The surface covered by this antibody Fv lay on small ribosomal subunit protein uS8 from Nitrosopumilus maritimus. It consisted of an exposed loop and the neighbouring helices, which together offered a mix of charged, polar and aromatic side chains.

Target sequence: MPATNILANLFVTLYNNETRRKGECTILPTSKLGIEVLKTLQKDGYIGEFEHIDDKRGGKFKIKLLAKITKCGAISPRFKVKTDEFNNWEQQYLPAYDRGMLLVTTNQGVMSHHEATQKGIGGFLIGYVY

Starting binder: VH: EVQLVQSGAEVKKPGSSVKVSCKASGGTFSNYKMSWVRQAPGQGLEWMGGIFPSDGFTNYAQKFQGRVTITADESTSTAYMELSSLRSEDTAVYYCARTNINYGSFDSWGQGTLVTVSS VL: NFMLTQPHSVSESPGKTVTISCTRSSGNIKSYYVYWYQQRPGSAPTTVIYRYSNRPSGVPDRFSGSIDSSSNSASLTISGLKTEDEADYYCQSYDHGIKQYVFGGGTKLTVL

This is the structural model for those sequences.
């Protein structure tokens, strides 16, 4: 499965299980990018603890859900974004400036656009959550 | 085009609370952030907070945290702002305003509600 | 957190041009869009400029907006002034650090 499809699957699974008010969900296959996305979601309080379960195939994630996600999704194509361009993308993907976050892949890893702004670095948009 | 109609003027004593309503018509209510902005006499505009009616998510300005409560009722397409522990400095016109998702600005405003706090 | 500073008042004759400044006290004016509102006496505000320089439908093209990174400011320019332009004007942006919408102090435009 291409990396773009893997991220889309991750976000769709989170969204569907949150909408159904599940306390946890399982996502497969795993990827390095998926781990970084989940760490970023956890850091900002959108999901709880998660574990990487090694199986016979690509592994899977077991993720504690906190009922904090109203919507999330992958962004395709991965638009390049400079530090002074986030507000344009916030308006496109987030319901307001004071709600949600964009996920950005940078030369320092995956982070929220809040952290990217604070560090003064840009990157590529890969997803959103709110 | 959405129209926002607010409740009438109120006179309150210090220490009391006020609850102002804002009824939306002619447009979608649940999918738009509804904010409250106030304007003291002869003064500028001040954002107080807002709500997403569809799931009740709220944010408040730090100045009003703990005194303001913003709610919404989807069945009546009405948002409410309640300000407690009123002081004379809270005398102002209170506006509800809808955030335009495409513009990221306040694109529709209620007519305003004058709240006067006096002993 | 930052402030948006506007002149308290400006005045000019009909047919002339006026520029109202909106200076951001800290951080970068480019970090978040600037919006401009017109408020006539006794009325609610209405948007005249969004995203620095765009006009909503129905706003005359004599209203324009711009930014200047060197002065860390946005400006509203009204050319061909008409007496109907007499109003209070507010700029507005967003403070990411405190997650609040921020308005300028307002500028009273008098058309003599």
């Amino acid at each position: 499965m291409p990396a773009t499809n893997i991220l889309a699957n991750l976000f769709v699974t989170l969204y569907n299980n949150e909408t159904r008010r599940k306390g946890e969900c399982t996502i497969l296959p795993t990827s390095k990018l998926g781990i970084e996305v989940l760490k970023t979601l956890q850091k900002d309080g959108y999901i709880g603890e998660f574990e990487h379960i090694d199986d016979k195939r690509g592994g899977k994630f077991k993720i504690k859900l906190l009922a904090k996600i109203t919507k999330c999704g992958a962004i395709s194509p991965r638009f390049k974004v400079k530090t002074d361009e986030f507000n344009n993308w916030e308006q496109q993907y987030l319901p307001a400036y004071d709600r949600g976050m964009l996920l950005v892949t940078t030369n320092q890893g995956v982070m929220s656009h809040h952290e990217a702004t604070q560090k003064g670095i840009g990157g590529f948009l890969i997803g959103y959550v709110y | 085009e959405v129209q926002l109609v607010q409740s009438g003027a109120e006179v309150k004593k210090p220490g009391s609370s006020v609850k102002v309503s804002c009824k939306a018509s002619g447009g979608t209510f649940s999918n738009y952030k509804m904010s409250w902005v106030r304007q003291a006499p002869g003064q500028g505009l001040e954002w107080m907070g807002g709500i997403f009616p569809s799931d009740g998510f709220t944010n408040y300005a730090q100045k009003f945290q703990g005194r303001v409560t913003i709610t919404a009722d989807e069945s009546t397409s009405t948002a409410y702002m309640e300000l407690s522990s009123l002081r004379s400095e809270d005398t102002a016109v209170y506006y509800c305003a809808r955030t335009n998702i495409n513009y990221g600005s306040f694109d529709s405003w209620g007519q305003g509600t004058l709240v006067t706090v006096s002993s | 957190n930052f402030m948006l500073t506007q002149p308290h008042s400006v005045s000019e004759s009909p047919g002339k041009t006026v520029t109202i400044s909106c200076t951001r006290s800290s951080g970068n004016i480019k970090s978040y869009y600037v919006y401009w509102y017109q408020q006539r006496p006794g009325s609610a505000p209405t948007t005249v400029i969004y995203r620095y320089s765009n006009r909503p439908s129905g706003v005359p093209d004599r209203f324009s907006g711009s930014i200047d990174s060197s002065s860390n400011s946005a400006s509203l320019t009204i050319s061909g002034l008409k007496t109907e332009d007499e109003a209070d004007y507010y700029c507005q942006s967003y403070d990411h650090g405190i997650k609040q919408y921020v308005f300028g102090g307002g500028t009273k435009l008098t058309v003599l």

Nothing was measured in a lab: every structure and every outcome here was computed. Binder residues are marked HC for the heavy chain or LC for the light chain, and unmarked residues belong to the target. Numbering runs sequentially along each chain, without following an antibody scheme. Each round made substitutions in the incumbent, the best design up to that point.

## Round 1: HC G104→R

The HC G104→R variant, modelled in complex with the target, was seemingly a far stronger binder. The starting design had no reliable placement on uS8. With arginine in CDR-H3, it settled into place: HC R104 hydrogen bonded to the backbone of E90 and L94 and lay against Q91, A96 and Y97. Unlike glycine, arginine has a long side chain tipped with hydrogen bond donors, which probably suited the carbonyls exposed where the target's helix gave way to loop. This variant became the incumbent.

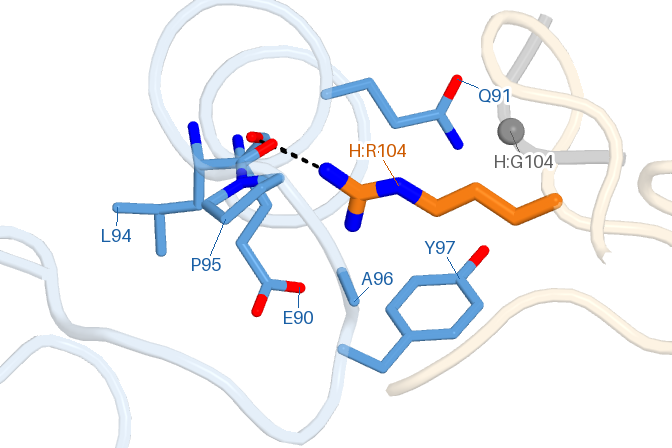
HC G104→R near E90, Q91, L94 and Y97, with the old residue in gray, the new side chain in orange and target residues in blue. In every panel, a dashed line is a polar contact in that particular model; the description keeps to bonds found in a majority of the models.

## Round 2: HC K33→Y, HC F57→Q, LC Y94→E

Here was the story with HC K33→Y, HC F57→Q and LC Y94→E: the variant was predicted to bind far worse. In the incumbent, HC K33 formed a salt bridge with D98, HC F57 rested on R99, and LC Y94 contacted Y97 and D98 while hydrogen bonding to the Y97 backbone. The variant had no dependable pose and was dropped. Removing a positive charge and adding a negative one near D98 was a plausible cause, though the substitutions could not be separated.

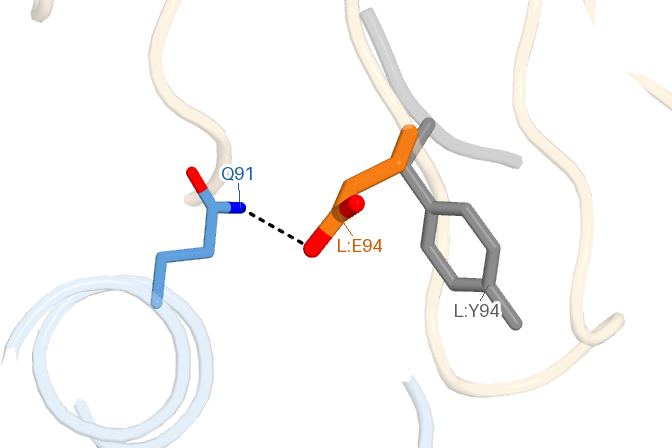
LC Y94→E and target Q91, with the old binder laid onto the new pose.

## Round 3: HC S54→F, LC S31→N

Next came HC S54→F with LC S31→N. The predicted call was sharply reduced binding. HC S54 had made no consistent contact, while LC S31 had used its backbone to hydrogen bond to N87. Afterwards, the binder's position was uncertain. A bulky phenylalanine may have disturbed CDR-H2, but the contacts did not explain the loss. The incumbent stayed.

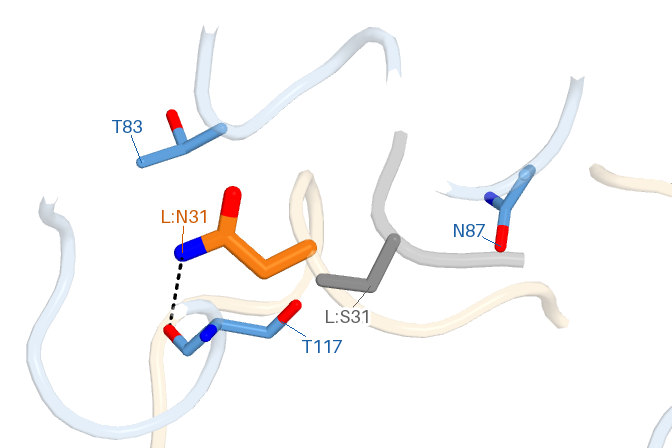
LC S31→N beside target T83, N87 and T117.

## Round 4: LC Y94→R

Judged against the incumbent, LC Y94→R greatly diminished predicted binding. The CDR-L3 tyrosine had packed against Y97 and D98 and bonded to the Y97 backbone, and without it no convincing complex emerged. Arginine might look like a natural partner for D98, but this position seemed to need a ring more than a charge. The tyrosine was retained.

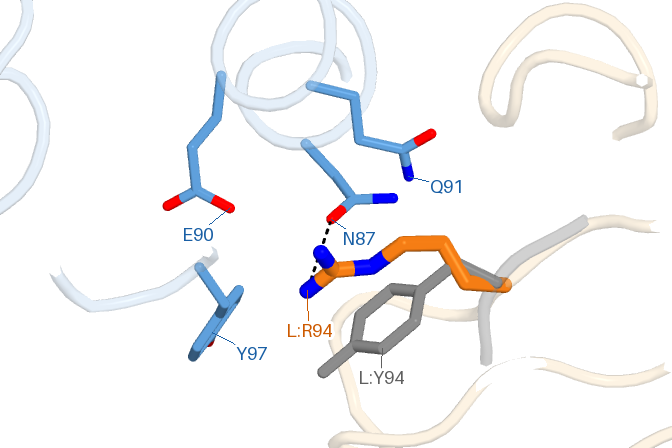
LC Y94→R with target N87, E90, Q91 and Y97, the old binder superimposed on the new pose.

## Round 5: HC F57→Y

When HC F57→Y went into the binder, predicted affinity held about steady. Either ring lay against R99, so the added hydroxyl seemed to matter little locally. Elsewhere, LC Y32 gained packing and a hydrogen bond with E90, while LC K30 lost its salt bridge to D84 and HC N59 lost its bond to the D98 backbone. These shifts may have cancelled out, and the substitution was not kept.

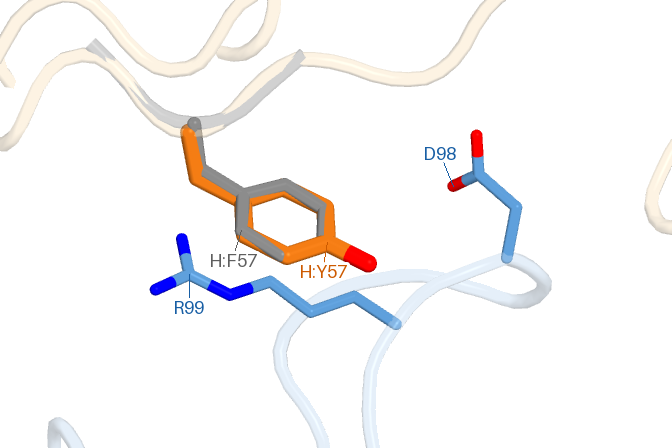
HC F57→Y next to target D98 and R99.

## Round 6: LC K99→R

Modelled with the target, the LC K99→R variant appeared to be a weaker binder. The lysine had only grazed D98, whereas the arginine formed a salt bridge with D44. However, the bridge from LC K30 to D84 disappeared, as did the bond from HC N59 to D98, and HC R104 switched a backbone partner from E90 to Q91. The new contacts apparently did not repay that rearrangement, and the incumbent stood.

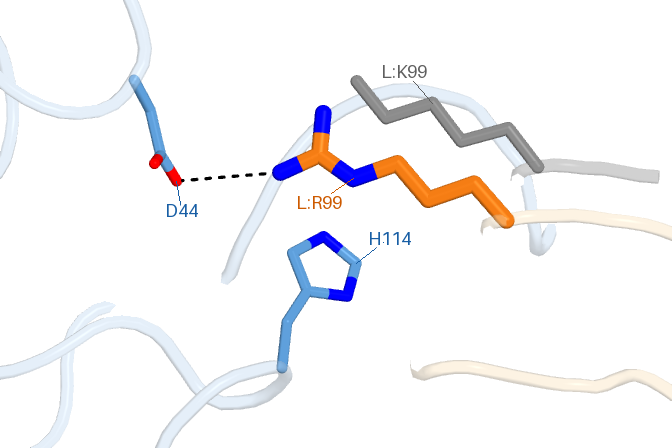
LC K99→R with target D44 and H114.

## Round 7: HC R104→G, LC Y32→M

As for HC R104→G with LC Y32→M, the variant was expected to bind far worse. It gave up the arginine's hold on the stretch from E90 to Y97, along with a tyrosine that had touched Y97 and hydrogen bonded to H114. Like the starting design, which also had HC G104, it could not be placed reliably, so losing the arginine may have been enough. Both substitutions were discarded.

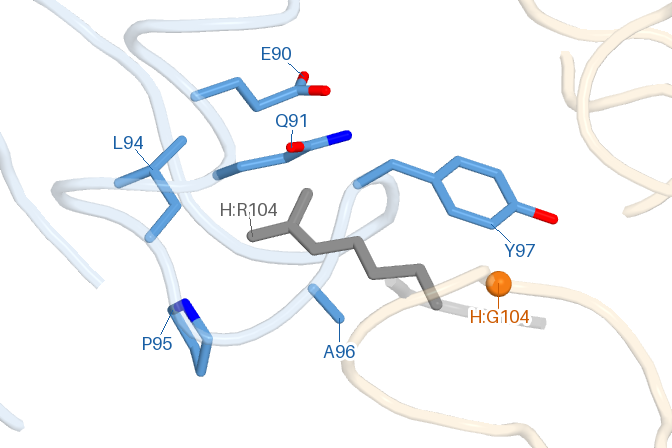
HC R104→G beside target E90, Q91 and L94 through Y97.

## Round 8: HC N100→D, HC R104→G

This round paired HC N100→D with HC R104→G, and the predicted call was reduced binding. HC G104 only brushed Q91 and Y97, although HC Y103 stepped in to pack against E90 and Q91 and bond to the E90 backbone. Neither residue at HC position 100 made steady contact with the target.

The incumbent remained, but the variant was informative. It differed from the starting design only by HC D100, yet it had a defined pose. That hinted at an indirect benefit, perhaps through the shape of CDR-H3.

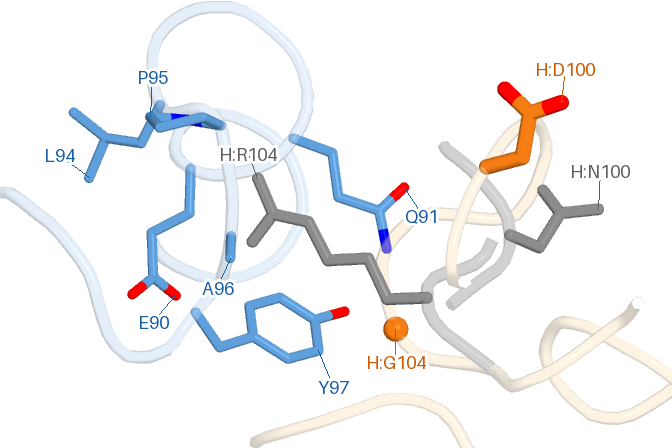
HC R104→G and HC N100→D with target E90, Q91 and L94 through Y97.

## Round 9: LC S31→N, LC Y32→A, LC K99→R

Compared with the incumbent, LC S31→N, LC Y32→A and LC K99→R together conferred greatly improved predicted binding. LC position 31 traded its backbone bond to N87 for packing against T117. LC A32 still touched Y97 but lacked the tyrosine's bond to H114. LC R99, replacing a lysine that skimmed D98, bridged to D44 and leaned on H114. Nearby, LC Y101 gained a hydrogen bond to D98 and LC H96 reached T117, though the salt bridge to D84 was among the losses.

Since LC K99→R had hurt on its own, context evidently mattered. Shrinking LC Y32 may have let the light chain settle against the helix bearing H114 and T117, but no single substitution could claim the gain. All three were carried forward.

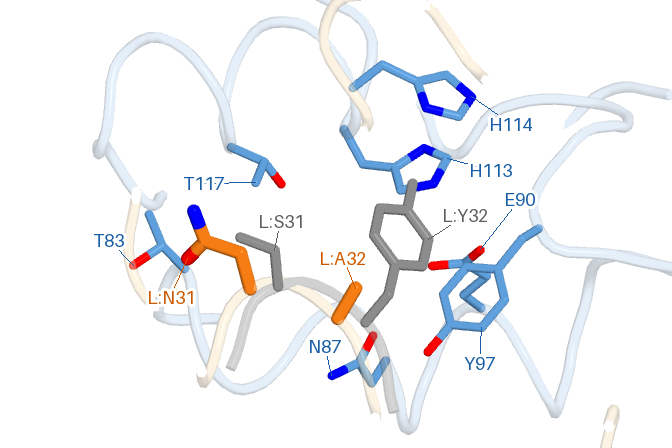
LC Y32→A and LC S31→N among target residues including N87, Y97, H114 and T117.

## Round 10: LC A32→N

With LC A32→N in the binder, computed affinity was about the same. Alanine had contacted Y97, while asparagine made only glancing contact with N87. LC N31 picked up T83 and HC R104 regained Y97, but LC Y33 lost a backbone hydrogen bond to Y97. The position seemed to tolerate either modest side chain, and alanine stayed.

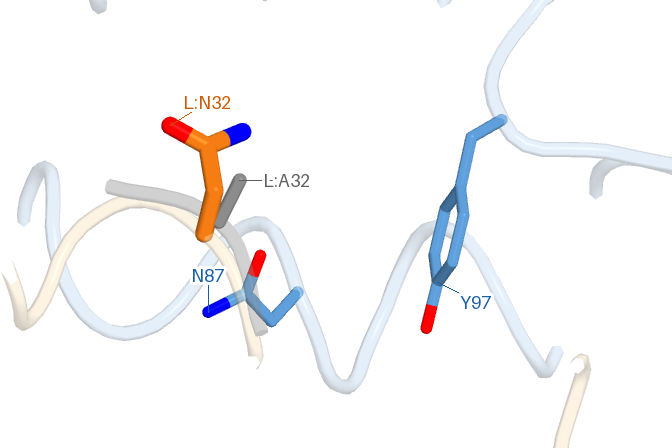
LC A32→N near target N87 and Y97.

## Round 11: HC K33→N, LC N31→K, LC Y94→N

The variant carrying HC K33→N, LC N31→K and LC Y94→N was modelled as a far weaker binder. The replaced residues had supplied, respectively, the salt bridge to D98, packing on T117 and the ring against Y97 and D98. No trustworthy pose remained, and the variant was set aside. As in round 2, changing HC K33 and LC Y94 together probably deprived the target loop of important partners, though LC K31 may have contributed.

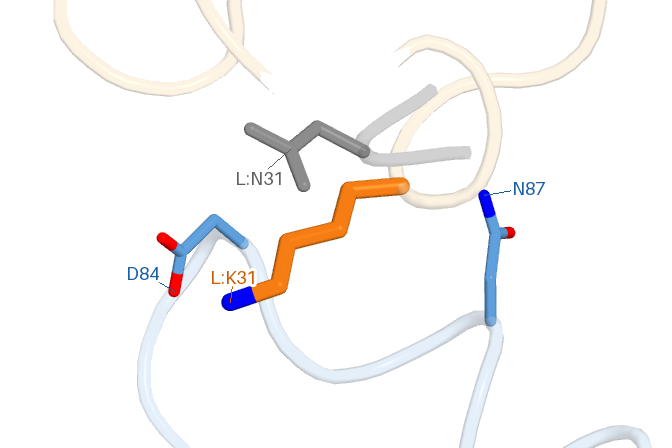
LC N31→K with target D84 and N87, the old binder overlaid on the new pose.

## Round 12: HC F57→Y

Here was how HC F57→Y fared on the updated incumbent: it was predicted to bind slightly better. Tyrosine rested against R99 just as phenylalanine had, and no new contact explained the edge. The same substitution had been neutral in round 5, so its small benefit may have depended on the altered light chain. This time it was kept.

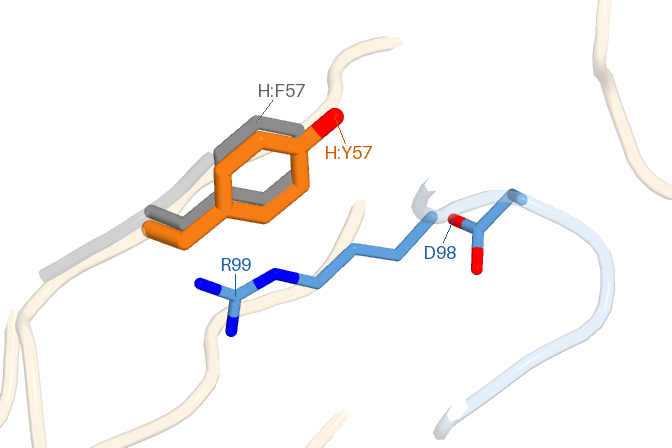
HC F57→Y alongside target D98 and R99.

## Round 13: LC H96→R

Next was LC H96→R, and the prediction was essentially no effect on binding. Histidine had hydrogen bonded to H114 and packed against H114 and T117. Arginine preserved that packing, reached H113, hydrogen bonded to T117 instead and formed a salt bridge with E90, while LC N31 lost touch with T117. The cost of ordering and desolvating a flexible, charged side chain may have offset the additions. Histidine stayed.

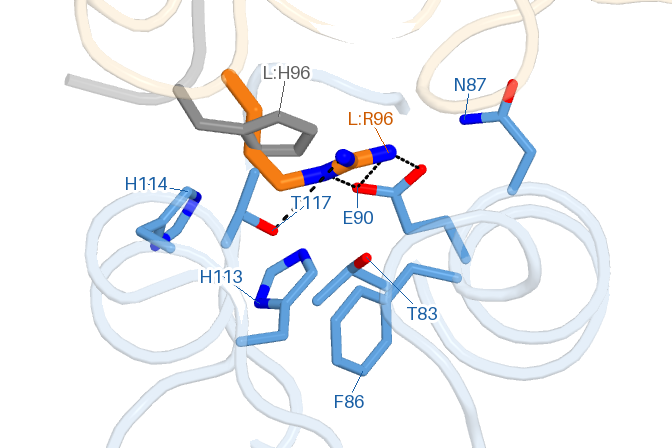
LC H96→R among target residues including E90, H113, H114 and T117.

## Round 14: LC K30→Y, LC A32→L, LC Y33→E

Set against the incumbent, LC K30→Y, LC A32→L and LC Y33→E conferred much poorer predicted binding. By this stage LC K30 lay against D84, LC A32 just reached N87, and LC Y33 packed against N87 and hydrogen bonded to N88. The variant had no clear placement and was rejected. A more negative CDR-L1 may have suited the acidic helix poorly, or leucine may have crowded it.

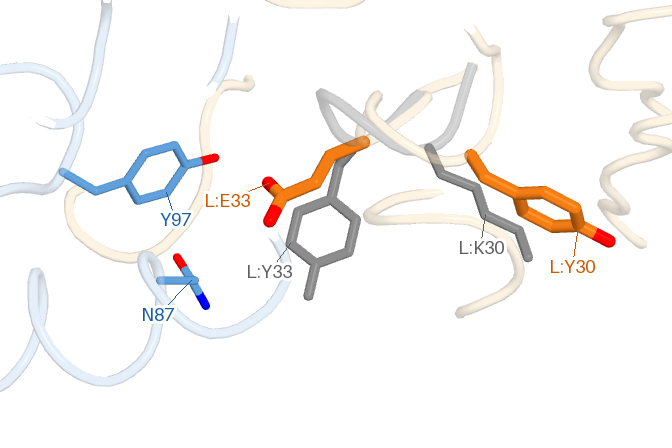
LC Y33→E and LC K30→Y with target N87 and Y97, the old binder laid over the new pose.

## Round 15: LC A32→Y, LC Y101→Q

When LC A32→Y and LC Y101→Q went in, predicted affinity fell steeply. LC A32 had sat at the edge of N87, while LC Y101 had packed against Y97 and D98 and hydrogen bonded to D98. The new complex was too uncertain to interpret. Losing a ring beside the target loop could have been responsible, as could restoring bulk at LC position 32, although earlier incumbents had accommodated tyrosine there. Neither change was kept.

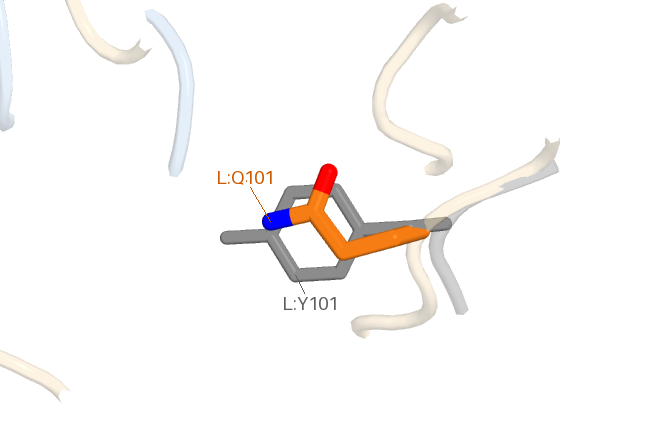
LC Y101→Q with the old binder laid onto the new pose and no target residue close enough to draw.

## Round 16: HC N100→D, LC Y94→F

Modelled in complex, the variant with HC N100→D and LC Y94→F was seemingly a stronger binder. LC F94 gave up the hydrogen bond to the Y97 backbone but still packed against Y97 and D98, supporting the idea that the ring was what counted. HC position 100 again made no steady contact, while HC N59 gained packing against D98. An indirect benefit from the aspartate would agree with round 8, but the two substitutions were not separated here. Both were kept.

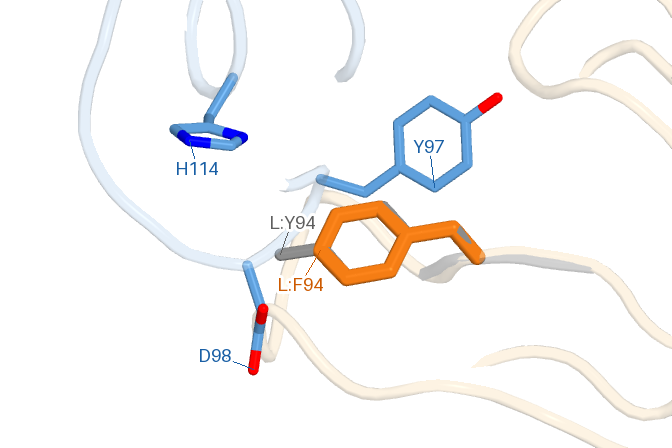
LC Y94→F with target Y97, D98 and H114.

## What the target wanted

The round 16 design was the best overall, with a confidently modelled interface and far better predicted binding than the start. It carried HC F57→Y, HC N100→D, HC G104→R, LC S31→N, LC Y32→A, LC Y94→F and LC K99→R.

Final binder: VH: EVQLVQSGAEVKKPGSSVKVSCKASGGTFSNYKMSWVRQAPGQGLEWMGGIFPSDGYTNYAQKFQGRVTITADESTSTAYMELSSLRSEDTAVYYCARTDINYRSFDSWGQGTLVTVSS VL: NFMLTQPHSVSESPGKTVTISCTRSSGNIKNAYVYWYQQRPGSAPTTVIYRYSNRPSGVPDRFSGSIDSSSNSASLTISGLKTEDEADYYCQSFDHGIRQYVFGGGTKLTVL

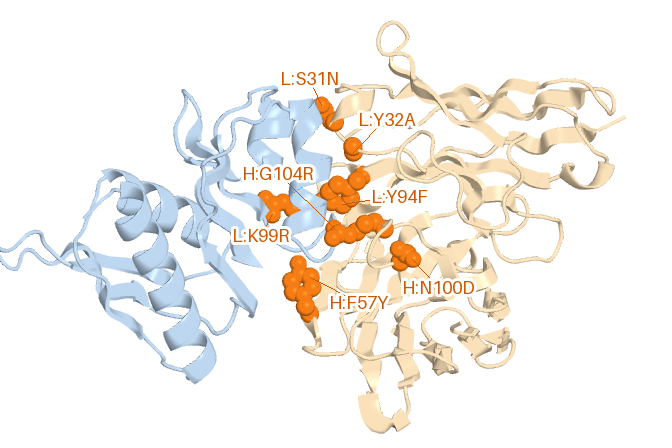
The whole final complex, with the target in pale blue, the binder in pale orange and side chains that differ from the start as orange spheres.

The predictions favored a binder that surrounded the target loop from L94 to R99. The clearest single gain came from arginine at HC 104, which reached the backbone where that loop began. Around Y97 and D98, the best designs had aromatic rings at LC 94 and LC 101, plus a positive charge at HC 33. The target's R99 was met by the rings of HC F52 and HC Y57 and by a salt bridge from HC D55.

Toward the helices, the predictions favored a small residue at LC 32 in combination with LC N31 and LC R99, the last pairing with D44. LC 96 accepted histidine or arginine, and HC D100 appeared to help without steady contact.

They disfavored glycine at HC 104, a charged or small polar residue at LC 94, and combinations that removed HC K33, LC Y33 or LC Y101. An added salt bridge at the rim was not enough by itself to improve predicted binding, so such a contact was best weighed against what it displaced.